User: What is the starting design, and how does it sit on its target?

Expert: It is an 84-residue minibinder that lays its first and fourth helices against an Hpt domain-containing protein from Hypnocyclicus thermotrophus.

Target: MVIIMTNEELKKIFLENNNKILNNLDKNNDNYRQAIHKLCSIAMCFDDDIVIDLSIEIAENKENKKLVKEKLDNLNNYIQINYKNY

Starting design: MSALERYIERIEKMIIATIPELGDEVKSIREEAKEKGESVLETLKKIAKAIEEVIKQGAKDLEFLLNKLKQLIEIEEKKEEEKQ

In silico complex, binder last:
Amino acid sequence: MVIIMTNEELKKIFLENNNKILNNLDKNNDNYRQAIHKLCSIAMCFDDDIVIDLSIEIAENKENKKLVKEKLDNLNNYIQINYKNY
Amino acid sequence: MSALERYIERIEKMIIATIPELGDEVKSIREEAKEKGESVLETLKKIAKAIEEVIKQGAKDLEFLLNKLKQLIEIEEKKEEEKQ
Repeated sequence: MVIIMTNEELKKIFLENNNKILNNLDKNNDNYRQAIHKLCSIAMCFDDDIVIDLSIEIAENKENKKLVKEKLDNLNNYIQINYKNY
Repeated sequence: MSALERYIERIEKMIIATIPELGDEVKSIREEAKEKGESVLETLKKIAKAIEEVIKQGAKDLEFLLNKLKQLIEIEEKKEEEKQ
């Protein structure tokens, strides 16, 4: 059975997970790693190359916390500007 | 390269970055498909099955991706039926 998620739910879950990553930047634990995996999994649902490619870049550089914060802030801003009606 | 093939490349790249062992399996699936001339649809089904197995082992984070892949598989199967 395929679970169908509304666009509003997709955006909400994505931004909540992004905040979880931001709140765990100073930690090297399973919560941080799991949130990074979830970021990419949700991003693939947007059908948006910018969302997908930024998320992959974050995952590729998950050990560089400054870069992760910078790219996540950019991604969050992109979502707020381009997905307002979600 | 088709839009679906580009999407599959992104799946491989993402999984390699997050779950390297699964990434190696996805890479093997794509290589075997090229050698045997398997369709993009068959490749997608095999990737979805591999993802489903790691979800059963605890990788619940991938459920969003699996649900998306199942949607794409349904779309592609309908296209194949319409060609007949």

The structures and outcomes here are all predictions, with no measured affinity behind them. Binder helix 1 runs along the target's Met44, Ile52 and Ile56 and reaches its His37. Helix 4 crosses the target's Ser41 and extends toward the target's N-terminus. Each trial is compared with the working design, the best one up to that point.

User: What does Leu65Thr do?

Expert: The binder's Leu65, on helix 4, rests against target Ser41 and Met44, with a backbone hydrogen bond to Ser41. The swap is computed to be unfavorable. Threonine only grazes those residues, and binder Lys68 loses contact with target Cys45. The shorter, more polar side chain probably leaves this spot underfilled.

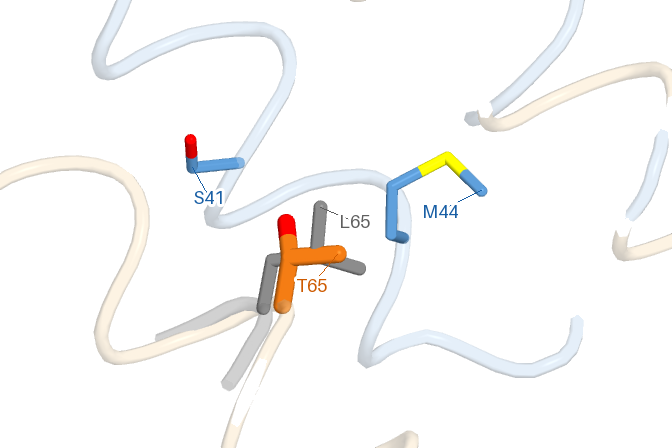
Leu65Thr beside target Ser41 and Met44, with the old side chain gray, the new one orange and target residues blue. These views use one predicted model apiece and draw its polar contacts as dashes; the discussion ignores those that don't recur across predictions.

User: And Phe64Leu with Leu65Gln?

Expert: Next to Leu65, the binder's Phe64 nestles among target Met5, Ile13, Lys38, Ser41 and Ile42. This pair is far inferior by the score, and the binder can no longer be placed reliably. Shrinking one hydrophobic side chain and making its neighbor polar plausibly undermines helix 4's hold, though their shares cannot be separated.

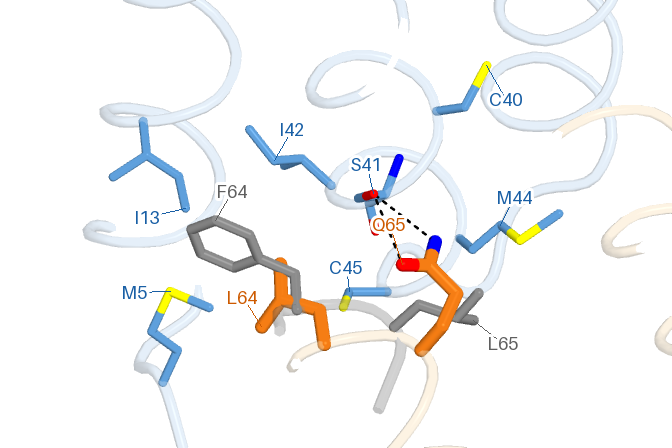
Phe64Leu and Leu65Gln, with target residues including Met5, Ile13, Ser41 and Met44.

User: How does Ile19Leu fare?

Expert: Binder Ile19, in the loop after helix 1, just brushes target His37. The score is essentially unchanged, so isoleucine stays. Binder Leu19 and Leu62 both settle against His37, while binder Thr18 loses its backbone hydrogen bond there. The gains and the loss may cancel.

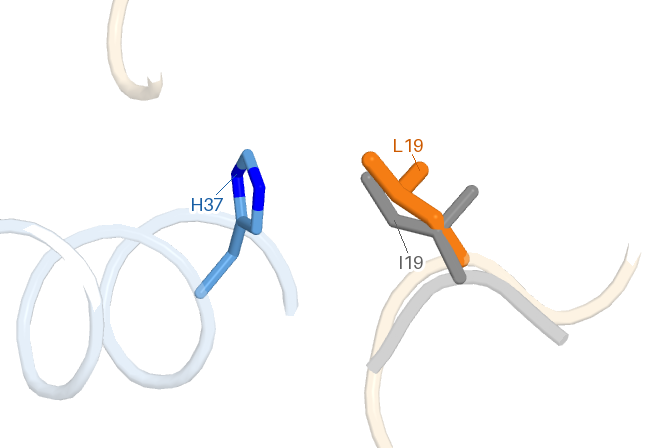
Ile19Leu beside target His37.

User: What about Leu65Tyr with Glu74Asn?

Expert: These replace the leucine over target Ser41 and Met44 and a helix 4 glutamate that skims target Val2. The combination is computed to be strongly unfavorable, with no dependable binding position. Tyrosine may be too bulky where leucine fits, although the second swap could contribute.

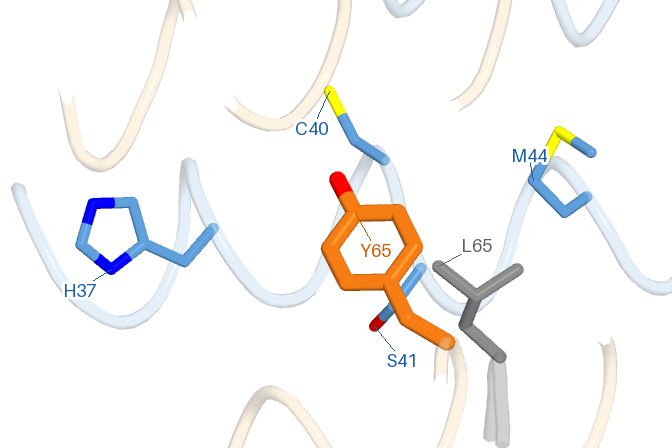
Leu65Tyr with target His37, Cys40, Ser41 and Met44.

User: What happens with Tyr7Gly and Arg10Tyr?

Expert: Both are on binder helix 1. Tyr7 lies against target Met44 and hydrogen-bonds to its backbone. Arg10 stretches along target Asp49, Ile52 and Ile56, forming salt bridges with Asp49 and Asp53. By the score, the variant is far inferior, and its placement is uncertain. Glycine removes the aromatic ring and tends to loosen helices, while tyrosine cannot supply arginine's charge. Either could account for the loss.

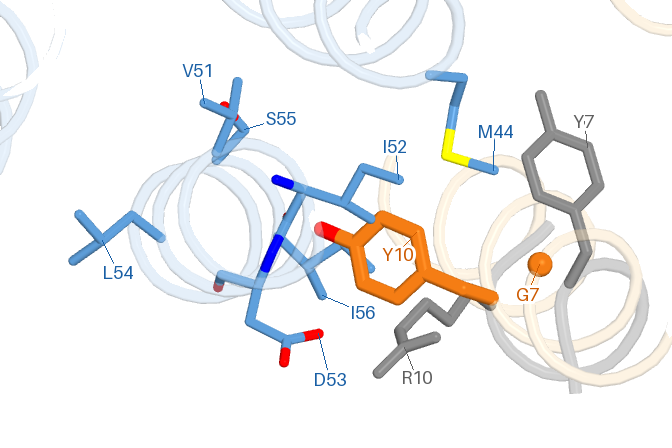
Arg10Tyr and Tyr7Gly laid onto the earlier design's pose, with target residues including Met44, Ile52, Asp53 and Ile56.

User: What comes of Ala59Ser?

Expert: The binder's Ala59 sits in the loop before helix 4 and has no consistent contact with the target. The swap is computed to be favorable and enters the working design. Serine makes no lasting contact either, but binder Asp61 gains a hydrogen bond to target His37 while leaving Lys38, and binder Phe64 gains a backbone hydrogen bond to target Ser41. The loop may be adjusting how helix 4 begins.

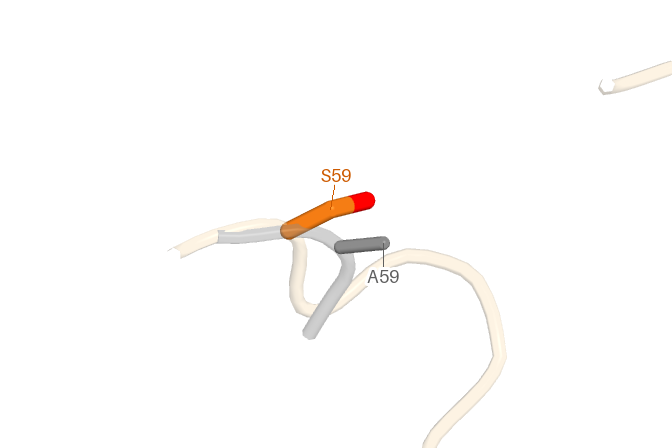
Ala59Ser, with no target residue close enough to be drawn.

User: How about Arg10Glu with Phe64Glu?

Expert: Binder Arg10 pairs with the target's Asp49 and Asp53, and Phe64 contacts the target's Met5, Ile13, Ser41 and Ile42. The result is far inferior by the score, and no trustworthy arrangement emerges. One glutamate would face like charges and the other a largely oily patch. Both look costly, but this trial isolates neither.

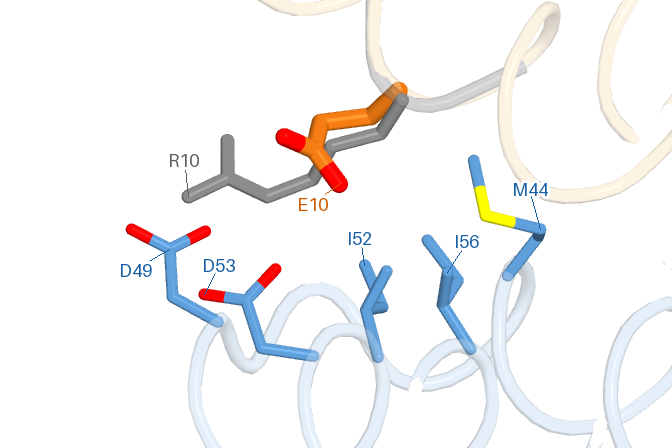
Arg10Glu laid onto the earlier design's pose, with target Met44, Asp49, Ile52, Asp53 and Ile56.

User: And Ile11Val with Asp61Glu?

Expert: Binder Ile11, on helix 1, touches target Met44 only lightly. Asp61, on helix 4, now has a salt bridge to target Arg33, lies against and hydrogen-bonds to His37, and makes a backbone hydrogen bond to Ser41. The pair is superior by the score, and both swaps carry forward.

Val11 sits more closely against Met44. Glu61 lies along target Gln34, His37 and Lys38 and keeps the Ser41 bond, though the salt bridge and His37 hydrogen bond are gone. Better surface fit may outweigh those losses, but neither swap can take the credit alone.

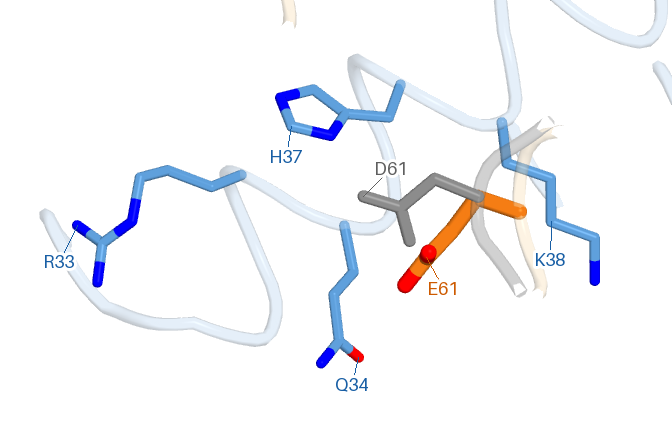
Asp61Glu with target Arg33, Gln34, His37 and Lys38.

User: What do Lys56Ser and Leu62Asp do?

Expert: Binder Lys56, on helix 3, has no regular target contact, and Leu62, on helix 4, grazes target Ser41. Together the swaps are computed to be unfavorable. Ser56 stays clear of the target, while Asp62 hydrogen-bonds to target His37 and Ser41. Binder Thr18 trades its backbone bond to His37 for another hydrogen bond, and binder Ile19 and Ser59 meet target His37 and Lys38, respectively. However, binder Glu61 loses its His37 contact and Ser41 bond, so Asp62 may be displacing a useful neighbor.

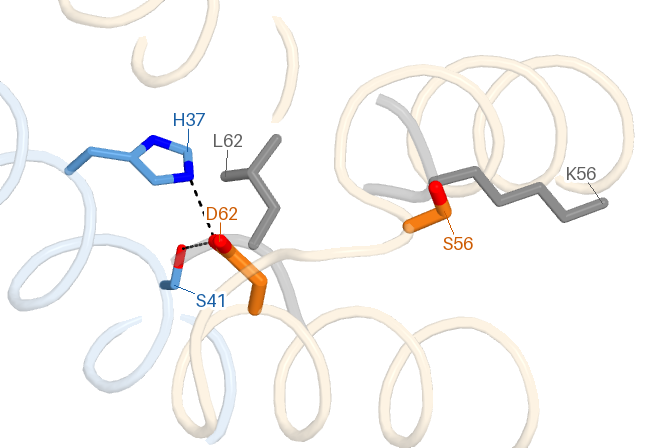
Leu62Asp and Lys56Ser, with target His37 and Ser41.

User: What is the effect of Lys13Arg?

Expert: Binder Lys13, on helix 1, leans on target Ile56 and forms a salt bridge with Glu60. The swap is computed to be about neutral and is not kept. Arginine preserves both interactions and adds some packing against Glu60, suggesting that either long, positive side chain serves here.

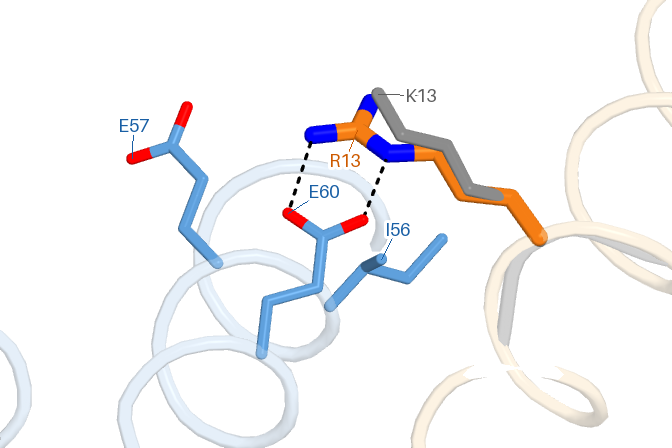
Lys13Arg with target Ile56, Glu57 and Glu60.

User: And Glu9Ala?

Expert: Binder Glu9 is on helix 1, without a persistent target contact. Alanine is inferior by the score. It forms no such contact either, so the interface contacts do not explain the result.

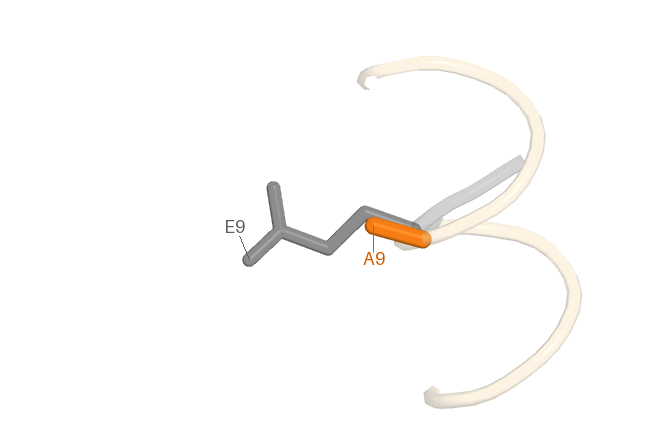
Glu9Ala, with no target residue near enough to be drawn.

User: What about Glu81Ala?

Expert: Binder Glu81, near the end of helix 4, does not regularly touch the target. This swap is computed to be unfavorable. Alanine also stays off the interface; a change in the binder's charge or internal interactions might matter, but that is conjecture.

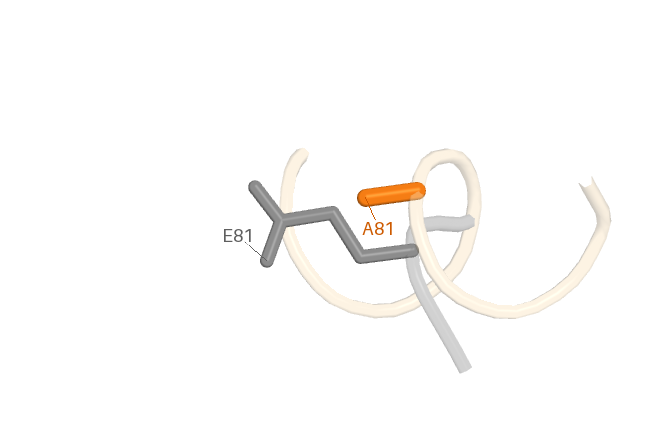
Glu81Ala, with no target residue within drawing range.

User: How does Gln71Trp turn out?

Expert: Binder Gln71, on helix 4, contacts target Val2 and hydrogen-bonds to the backbone of Ile3. Tryptophan proves inferior by the score. It keeps no stable target contact, so the large ring apparently forfeits glutamine's interactions without finding a pocket of its own.

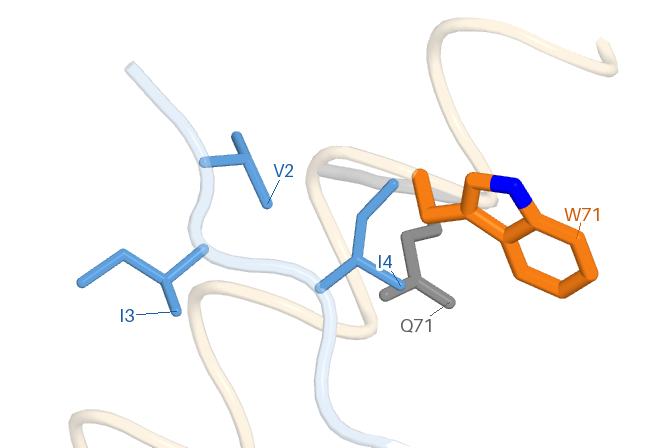
Gln71Trp with target Val2, Ile3 and Ile4.

User: What about Leu62Asp with Glu82Ala?

Expert: Binder Leu62 brushes target Ser41, while Glu82, late in helix 4, has no settled contact. This pairing is computed to be strongly unfavorable. Ala82 remains off the interface, and Asp62 again hydrogen-bonds to target His37 and Ser41.

Helix 1's contacts shift too. Binder Arg10 gains target Met44, Met14 trades target Ile56 for His37, Thr18 changes its hydrogen bond to His37, and Tyr7 loses its bond to Met44. Both Asp62 variants do worse despite their new hydrogen bonds, which casts suspicion on aspartate, although it is never tried alone.

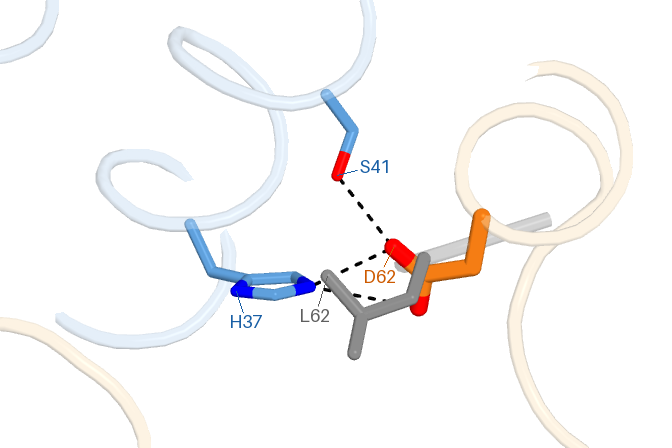
Leu62Asp with target His37 and Ser41.

User: And Leu65Lys?

Expert: This replaces the binder leucine lying over target Ser41 and Met44. By the score it is far inferior, and the binder has no reliable placement. Burying a charge there is probably costly. Together with the threonine, glutamine and tyrosine variants, this suggests a need for a medium-sized, nonpolar side chain.

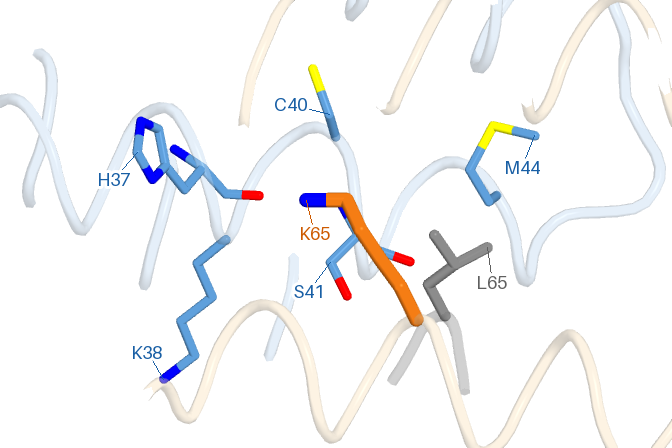
Leu65Lys laid onto the earlier design's pose, with target His37, Lys38, Cys40, Ser41 and Met44.

User: What does Ile15Leu do?

Expert: Binder Ile15, on helix 1, makes no sustained contact with the target. Leucine is computed to be favorable and joins the working design. It also stays off the target, but binder Ile19 now rests against target His37. Leucine may repack the binder and nudge that loop, though the contacts do not establish the cause.

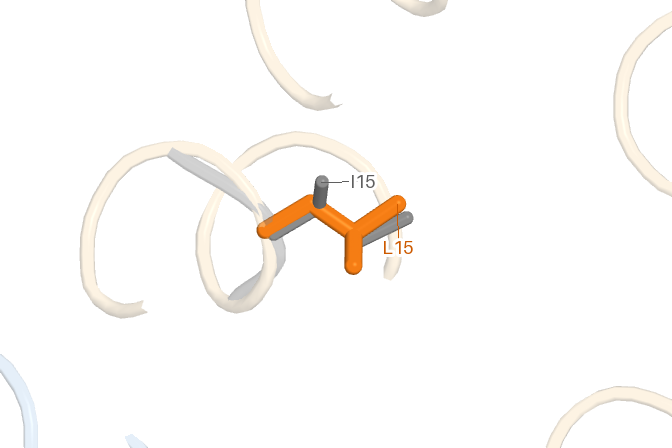
Ile15Leu, with no target residue close enough to be shown.

User: Which design is best overall?

Expert: The one carrying Ile11Val, Ile15Leu, Ala59Ser and Asp61Glu. It is far superior to the start by the score, and its interface is predicted with confidence.

Final design: MSALERYIERVEKMLIATIPELGDEVKSIREEAKEKGESVLETLKKIAKAIEEVIKQGSKELEFLLNKLKQLIEIEEKKEEEKQ

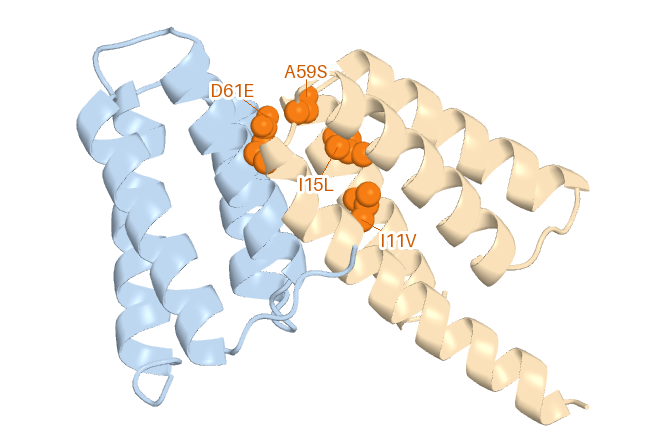
The whole final complex, with the target pale blue, the binder pale orange and side chains that differ from the start as orange spheres.

User: What does this target want from a binder?

Expert: The predictions favor a hydrophobic center: binder Phe64 among target Met5, Ile13 and Ile42, Leu65 over Ser41 and Met44, and binder Tyr7, Val11 and Met14 around Met44. They favor positive side chains facing the target's acids, with binder Arg10 at Asp49 and Asp53, lysine or arginine at binder position 13 by Glu60, and binder Lys68 at Asp47. Binder Thr18, Ile19 and Glu61 gather around target His37. Of the central positions, 65 has the clearest evidence, since 7, 10 and 64 change only in paired swaps.

The predictions argue against polar, charged or oversized replacements for Leu65, tryptophan at binder position 71 and, less certainly, aspartate at 62. Positions off the interface matter too: they favor the binder's Leu15 and Ser59, and keeping its Glu9 and Glu81 over alanine.